Mutating a nanobody against the acyl-CoA thioesterase YbgC

The surface this nanobody is meant to cover on YbgC, an acyl-CoA thioesterase from Acetobacteraceae, mixes grease and charge. One helix supplies E124, K127, V128, L131 and A132. Beside it runs a strand, L81 to I84, and loops add M1, A2, Q85, G86, R121, S134 and P135. A binder here has oily side chains to bury, and both acidic and basic groups to satisfy.

Target sequence: MAKHSIRIRVYYEDTDAGGVMYHARYLAFAERARTEALRSCQASVLDLAQDYNMCFVVANANISYKRPLKLDDEVTVTTILQEIQGATTVLLQLFTVGALLYASMEVKLACLSTQTMRPVRMPEKWKVALLAISP

The starting binder is a nanobody, numbered sequentially along the chain rather than by an antibody scheme. Its modelled structure gave no trustworthy placement on the target, so its contacts are unknown.

Starting binder sequence: QVQLQESGGGLVQAGGSLRLSCAGSGRPSSFHIFAWFRQAPGKEREFVSSIQVDDGDPVYRDSVKGRFTIARDNAANAVYLQMNSLKPEDTAVYYCAAFSESKYRAYWGQGTQVTVSS

Modelled complex:
């Protein structure tokens, strides 16, 4: 229902010699998915930096690998809000091909001031963007 | 327990107006933000407008600024969307949403169809 997805093809750059996607590439794909989810609500990460001197940082990531993604797979990365507070949010990100779950990731983000490097309350536009992808 | 009911949709000619209403059942203090989203056929659901229950500062997508106005009635646990100068591009199913920051939950209505004929 209220969720956001992007589709990413697995390329040679994402895989080892056997065509299996490197574990670290899941983090990169997840970041792209989060960035596009925010952009779809006109709450880009660039605007956050330019207009508010704020940024999101990853405080924690927990990944469960179920099935290996391989060269030329087209994975759908779906992003779902799990928790939100003033300065932090927890997102669930699912990696699927068709109806099958290949991996899941729980990521905690913190909104920081780039001037003080301390947690700050995220602006309403970003809060609404995140709430729009709640379960 | 928590339910949202949209009303006020319909067919209107371009340049016309509609007023959408969304009322929530449940405890009034459980909602912190009301929002409207819309989805046109073959397109992704998109944000239209939001308003915080406590703060009252509305947020709008750029394409509706100056034409749409969101307002709230906290006593009635309700939100309204006044849509003026409607365009065929505004044709969509409009969904009301209410968000509880304390429960980290979103509640969605069933949607109301708005059709703007040229």
């Amino acid at each position: 229902m209220a969720k956001h997805s992007i589709r990413i093809r697995v390329y040679y750059e994402d895989t080892d010699a056997g065509g299996v996607m490197y574990h670290a590439r899941y983090l990169a794909f997840a970041e792209r998915a989060r960035t596009e989810a925010l952009r779809s609500c006109q709450a880009s990460v660039l605007d956050l930096a330019q207009d508010y001197n704020m940024c999101f940082v990853v405080a924690n990531a927990n990944i469960s690998y179920k099935r290996p993604l391989k060269l030329d797979d087209e994975v759908t990365v779906t992003t779902i809000l799990q928790e939100i507070q003033g300065a932090t949010t927890v997102l669930l990100q699912l990696f699927t091909v068709g109806a099958l779950l290949y991996a899941s990731m729980e990521v905690k983000l913190a909104c920081l001031s780039t001037q003080t490097m301390r947690p700050v309350r995220m602006p309403e536009k970003w809060k609404v963007a995140l709430l729009a992808i709640s379960p | 327990q928590v339910q949202l009911q949209e009303s006020g949709g319909g067919l209107v000619q371009a340049g016309g107006s509609l007023r959408l209403s969304c009322a929530g059942s449940g405890r009034p203090s459980s909602f912190h933000i009301f929002a409207w989203f819309r989805q046109a056929p073959g397109k992704e659901r998109e944000f239209v407008s939001s308003i915080q229950v406590d703060d009252g500062d509305p947020v709008y997508r750029d394409s509706v600024k100056g034409r749409f106005t969101i307002a709230r009635d906290n006593a009635a646990n309700a939100v309204y969307l006044q849509m003026n100068s409607l365009k065929p591009e505004d044709t969509a199913v409009y969904y009301c949403a209410a968000f509880s920051e304390s429960k980290y939950r979103a509640y969605w209505g069933q949607g109301t169809q708005v059709t703007v004929s040229s």

Structures and outcomes alike were computed from modelled interfaces, not measured in an experiment. Each trial changed one or two binder residues and was compared with the parent sequence, meaning the best design so far.

1. The first trial paired D54A in CDR2 with F99I in CDR3. The first mutation removes a negative charge; the second swaps an aromatic ring for a smaller, branched side chain. What D54 and F99 touched could not be said. The double mutant was predicted to bind more weakly than the parent sequence, which stayed unchanged. It had no reliable placement either, so the contacts offer no explanation.

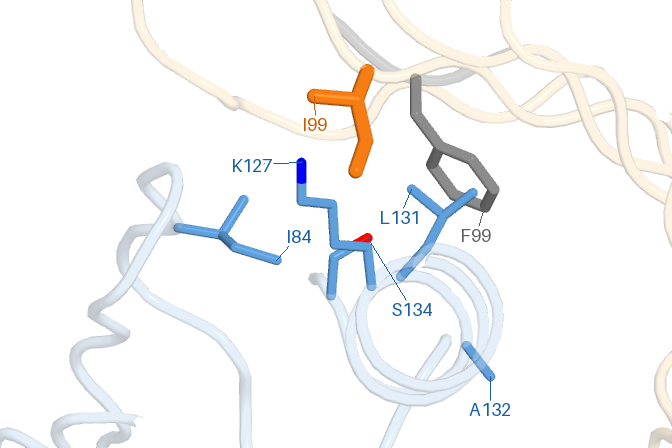
Close-up of F99I near target residues I84, K127, L131, A132 and S134, with the old side chain in gray, the new one in orange and the target in blue. The close-ups each come from a single predicted structure, whose polar contacts are dashed; only those that persist from model to model count as bonds in the text.

2. Next came two CDR2 mutations, Q52E and D57S. One adds a negative charge and the other takes one away, so the net charge of the loop stays the same. Neither original residue had a known partner. One would expect this variant to bind the target more weakly than the parent sequence, which was kept. With no dependable model before or after, the cause remains open.

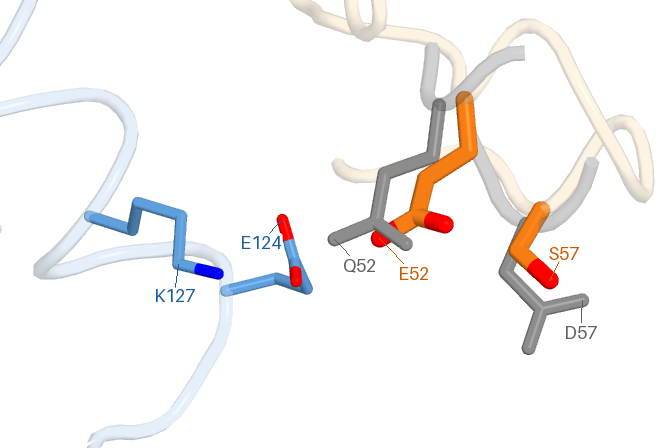
Close-up of Q52E and D57S near target residues E124 and K127.

3. F99I returned, this time with D55S, which replaces an acidic CDR2 residue with a small polar one. The contacts of D55 and F99 in the parent sequence were still undefined. With both mutations in place, predicted binding to the target was weaker than for the parent sequence, and neither was carried forward. The new side chains could not be placed with confidence, so no contact accounts for the drop.

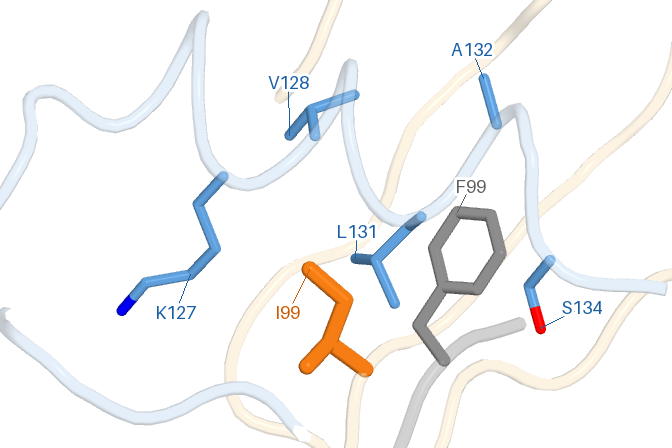
Close-up of F99I near target residues K127, V128, L131, A132 and S134.

4. This trial put histidine at two positions: Q52H in CDR2 and E101H in CDR3. Again, the parent sequence gave no reliable contacts for either residue. With Q52H and E101H, predicted binding weakened, and the parent sequence remained in use. E101H gives up a negative charge, which may matter against a surface containing K127 and R121, but the model was too uncertain to show it.

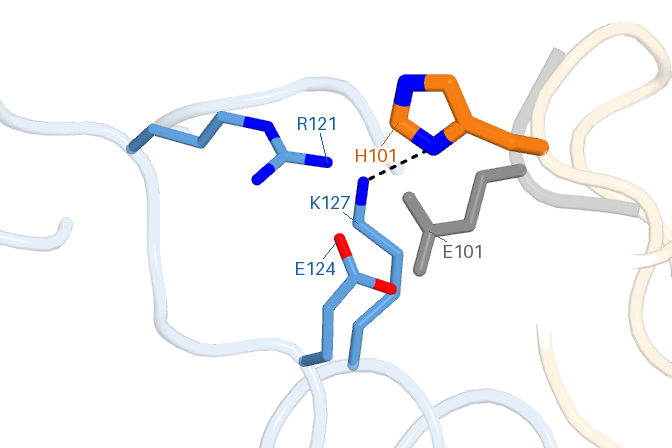
Close-up of E101H near target residues R121, E124 and K127, with the old binder laid onto the new pose.

5. F99I was tried a third time, now with K103L, also in CDR3, which exchanges a positive charge for an oily side chain. The old contacts were unknown. The modelled interaction gained a great deal of strength over the parent sequence, and both mutations were carried forward. A confident placement appeared, with I99 against the target's I84, K127 and L131, while L103 had no lasting contact. An oily residue plausibly suits I84 and L131, but the pair was tested together, so neither mutation earns the credit alone.

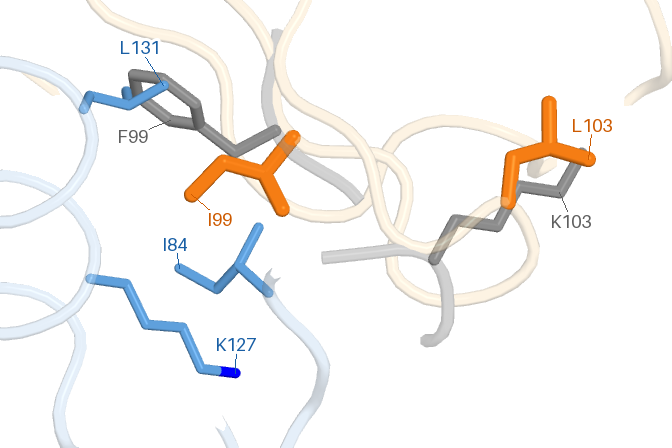
Close-up of F99I and K103L near target residues I84, K127 and L131, with the old binder laid onto the new pose.

6. I99L was tested alone. The isoleucine it replaced sat against I84, K127 and L131 of the target. Leucine has the same atoms and similar oiliness, but branches one carbon further out. This binder was predicted to bind far more weakly than the parent sequence, so I99 stayed. The confident placement vanished. Since size and polarity hardly change, the shape of the side chain is the likeliest reason.

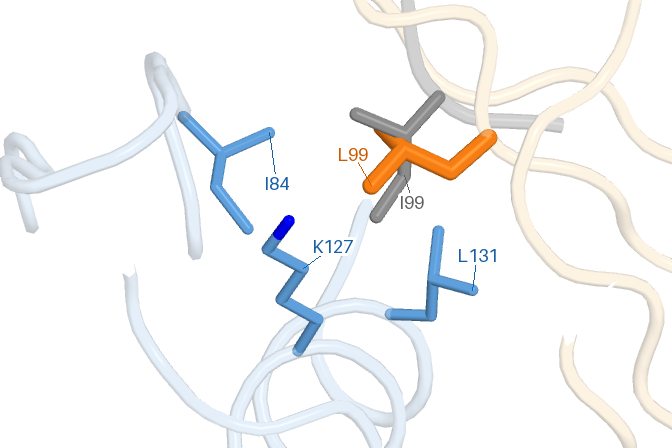
Close-up of I99L near target residues I84, K127 and L131.

7. Two neighbors in CDR3 changed together: R105E, which reverses a charge, and A106V, which adds bulk. R105 had only grazed the target's I84, while A106 lay lightly against L81, I84, L131 and S134. One would expect the variant to bind the target much more weakly than the parent sequence, which was retained. No reliable placement survived. Valine may be too large for the space alanine occupied, though the charge reversal could equally be to blame.

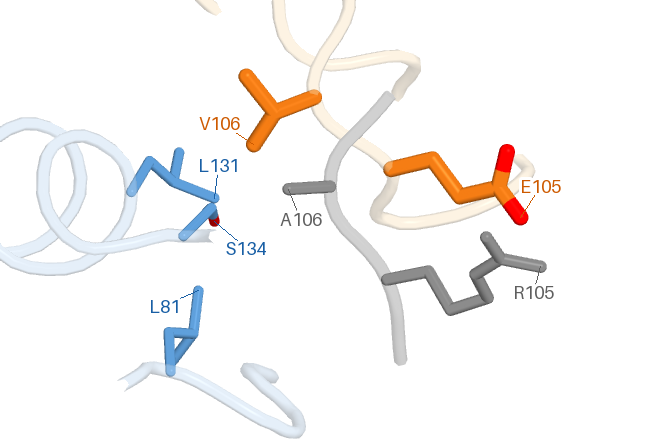
Close-up of A106V and R105E near target residues L81, L131 and S134.

8. I99F restored the original aromatic residue, alongside Y104V. I99 had rested on I84, K127 and L131; Y104 had lain against E83 and Q85, with its backbone hydrogen-bonded to the backbone of I84. With both in place, predicted binding was about the same as for the parent sequence, which was kept. The binder shifted: F99 met L131 and A132, and V104 met L81 and Q82. E101 gained contact with K127 and L131, while S50 lost its hydrogen bond to E124. These gains and losses probably offset each other.

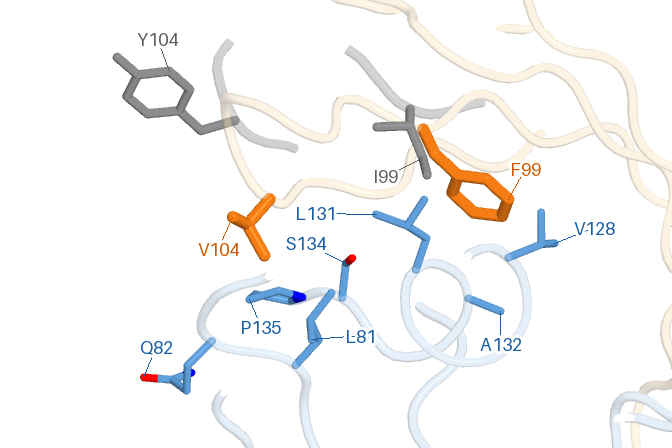
Close-up of Y104V and I99F near target residues L81, Q82, V128, L131, A132, S134 and P135, with the old binder laid onto the new pose.

9. S100T and R105Y followed, both in CDR3. The first adds a methyl group, and the second trades a positive charge for an aromatic ring. Each original residue made only slight contact with I84 of the target. With these mutations, predicted binding weakened greatly, and neither was kept. The model lost its confident placement. Such faint original contacts do not explain so large a fall, and the pair leaves the culprit unidentified.

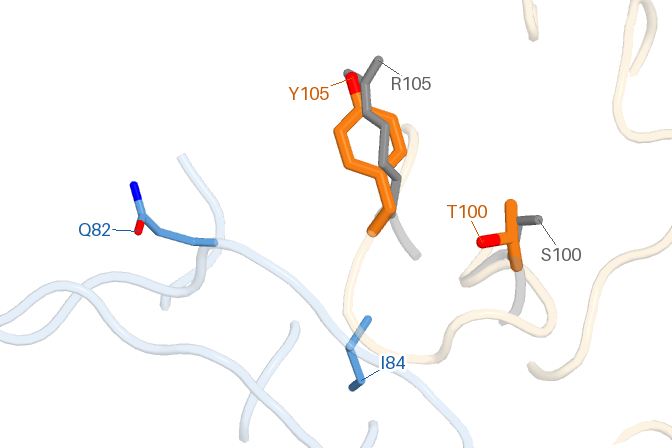
Close-up of R105Y and S100T near target residues Q82 and I84, with the variant laid onto the earlier design's pose.

10. S50K was a single mutation in CDR2. The serine, small and polar, had made a hydrogen bond to the target's E124. Lysine is long and positively charged, so an attraction to that glutamate was conceivable. Instead, the modelled interaction lost much of its strength against the parent sequence, and S50 was retained. No trustworthy contacts remained. The likely problem is size, with lysine too long for a place that serine filled.

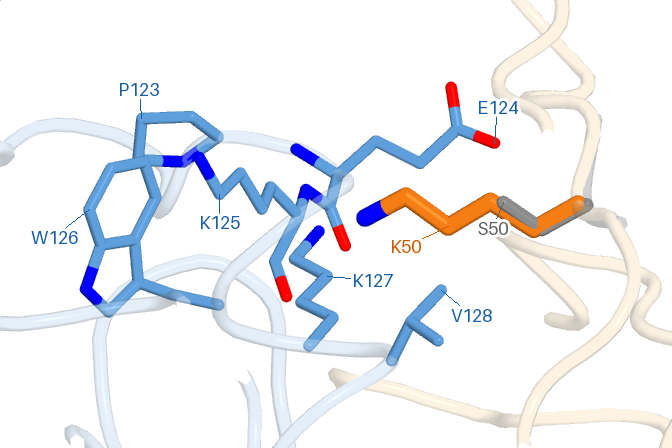
Close-up of S50K near target residues P123, E124, K125, W126, K127 and V128, with the variant laid onto the earlier design's pose.

11. Y104L and R105K were tried together in CDR3. Y104 had touched E83 and Q85 and shared a backbone-to-backbone hydrogen bond with I84; R105 had only brushed I84. Lysine preserves the positive charge, while leucine drops the aromatic ring and its hydroxyl. This binder was predicted to bind far more weakly than the parent sequence, which stayed in place. Its placement was no longer reliable, and the earlier contacts do not reveal which mutation did the damage.

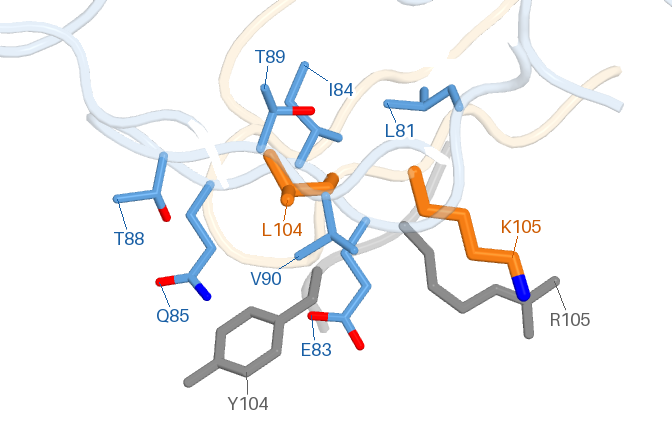
Close-up of Y104L and R105K near target residues L81, E83, I84, Q85, T88, T89 and V90, with the variant laid onto the earlier design's pose.

12. Y104G removed the side chain at that position altogether. The tyrosine had rested on the target's E83 and Q85, and its backbone had paired with that of I84. One would expect the glycine variant to bind the target more tightly than the parent sequence, and Y104G was carried forward. The side-chain contacts disappeared but the backbone hydrogen bond to I84 remained. This suggests that the bulky ring was costing more than it contributed.

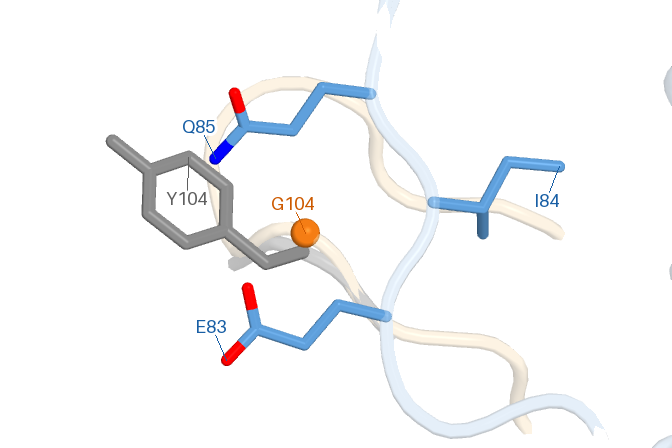
Close-up of Y104G near target residues E83, I84 and Q85.

13. I33L in CDR1 was combined with Q52E in CDR2. I33 had sat against E124 and K127, and Q52 against E124. With both mutations in place, predicted binding to the target was stronger than for the parent sequence, and both were kept. L33 now met E124 and V128, and V59 gained contact with E124. E52 formed a salt bridge with K127, despite lying near the like-charged E124. That new charge pairing probably helped, but the trial cannot separate it from the leucine's effect.

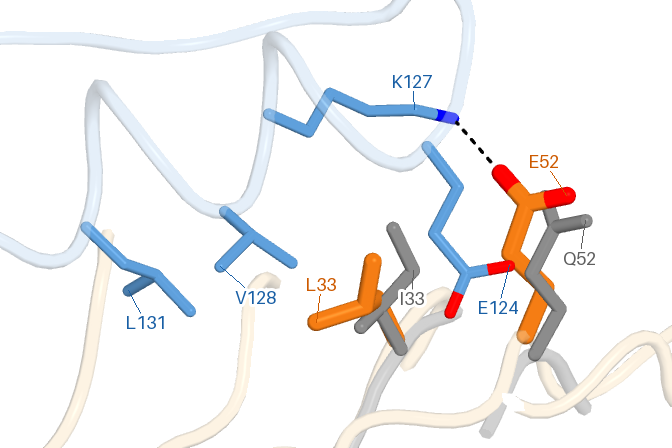
Close-up of I33L and Q52E near target residues E124, K127, V128 and L131.

14. D57S was now tested by itself. D57, in CDR2, had made only marginal contact with E124 of the target, and serine removes its negative charge. With D57S, predicted binding held steady, and the parent sequence was left as it was. S57 touched E124 just as lightly. Losing a like charge near a glutamate might have helped, but the contact is probably too slight to matter.

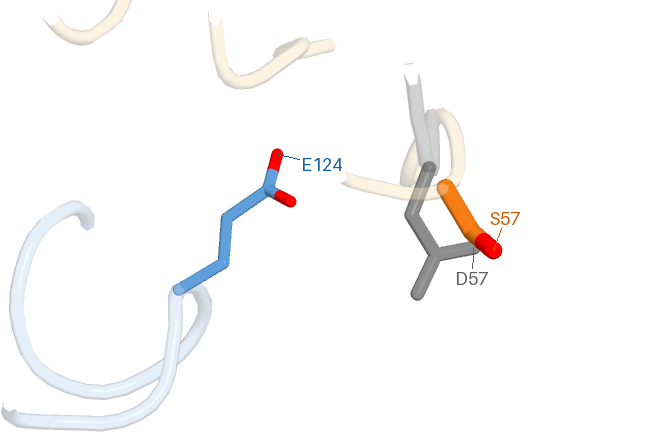
Close-up of D57S near target residue E124.

15. I99M replaced the branched isoleucine, which had lain against I84, K127 and L131, with a longer, unbranched side chain. The modelled interaction lost strength against the parent sequence, so I99 remained. M99 still reached I84 and K127 but no longer L131. Elsewhere, L33 lost V128 and W108 lost S134. Methionine's more flexible chain probably fills this spot less well.

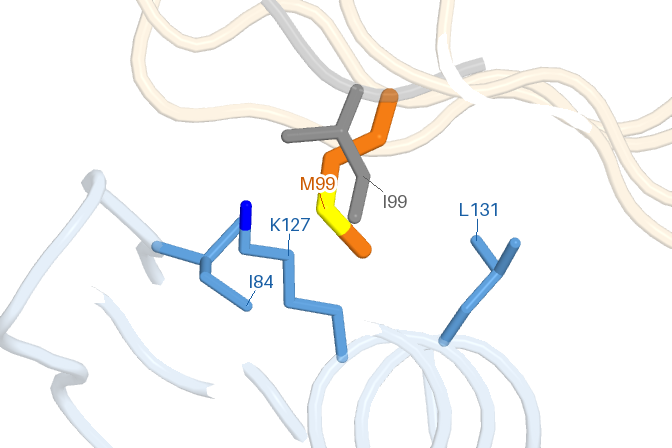
Close-up of I99M near target residues I84, K127 and L131.

16. E52L and G104S were introduced together. E52 had bridged to K127 while also touching E124; G104 had offered only its backbone hydrogen bond to I84. This binder was predicted to bind far more weakly than the parent sequence, and neither mutation was kept. S104 retained the backbone bond and added contacts with E83 and Q85, including a hydrogen bond to Q85. L52 still touched E124 but could not pair with K127. That lost salt bridge is a plausible cause, though not an isolated one.

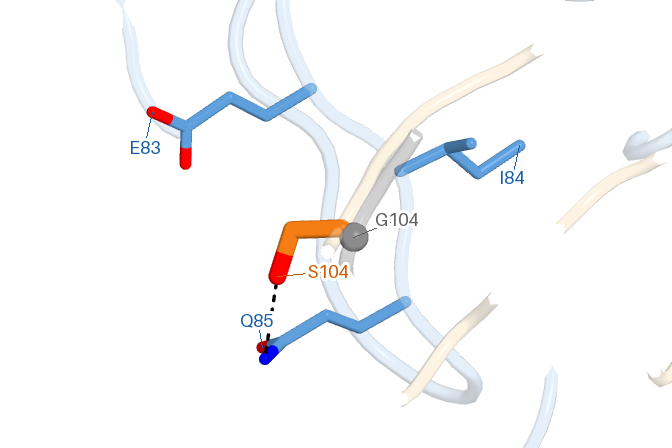
Close-up of G104S near target residues E83, I84 and Q85.

17. The last trial joined P58K in CDR2 with S102R in CDR3, adding two positive charges. Neither P58 nor S102 had a lasting contact with the target. One would expect this variant to bind the target just as tightly as the parent sequence, which was not replaced. K58 came only fleetingly near E124, and R102 found no stable partner. Charges that engage the target so little would be expected to change little.

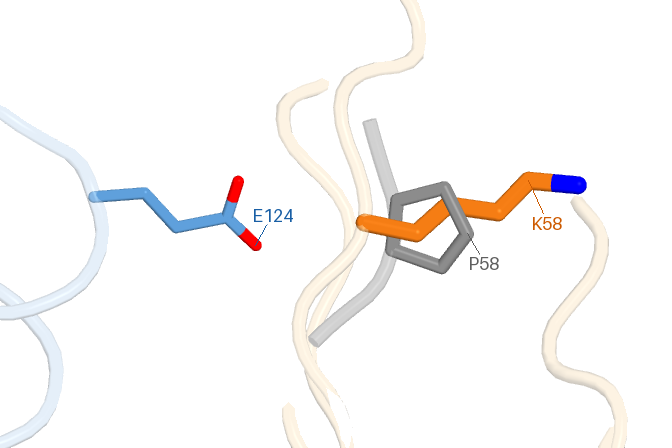
Close-up of P58K near target residue E124.

The best design overall was therefore the parent sequence set in trial 13, carrying I33L, Q52E, F99I, K103L and Y104G. It was predicted to bind far more strongly than the starting binder, with a confident modelled interface.

Final binder sequence: QVQLQESGGGLVQAGGSLRLSCAGSGRPSSFHLFAWFRQAPGKEREFVSSIEVDDGDPVYRDSVKGRFTIARDNAANAVYLQMNSLKPEDTAVYYCAAISESLGRAYWGQGTQVTVSS

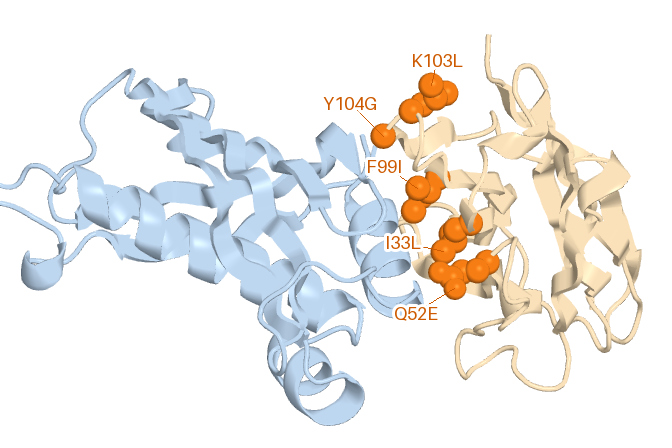
The whole final complex, with the target in pale blue, the binder in pale orange and the side chains that differ from the start as orange spheres.

What do the predictions favor against this target? At the center, they favor an oily residue at binder position 99, facing I84, K127 and L131. Isoleucine did best there; leucine and methionine each lost strength when tested alone. Phenylalanine was tolerated only alongside Y104V, in a shifted placement. Around this position, A97 and the framework residues F37, F47 and W108 cover the oily stretch of the helix from V128 to A132, and W108 also hydrogen-bonds to S134.

Position 104 works mainly through its backbone, which bonds to I84. Glycine improved on tyrosine there, so a large side chain seems unnecessary. Serine's own effect is unresolved, because it was tested with E52L.

Near E124, the predictions favor a small polar residue at 50, where serine hydrogen-bonds and lysine failed. The backbone of I51 also bonds to E124, while L33 and V59 lie against it. An acid at 52 can pair with K127, although its benefit was never separated from that of I33L. E101 forms salt bridges with K127 and R121, so its negative charge looks worth keeping; its replacement by histidine was tried only in a pair, before any reliable placement existed.

Changes at 100, 105 and 106 call for caution: every pair that included one of them lost heavily, though no single mutation was isolated. Positions 57, 58 and 102 seem to offer little to gain, at least with the substitutions tried on the later designs. The overall preference is for a well-shaped oily center, acids placed to meet K127 and R121, and no excess bulk beside E124 or the I84 strand.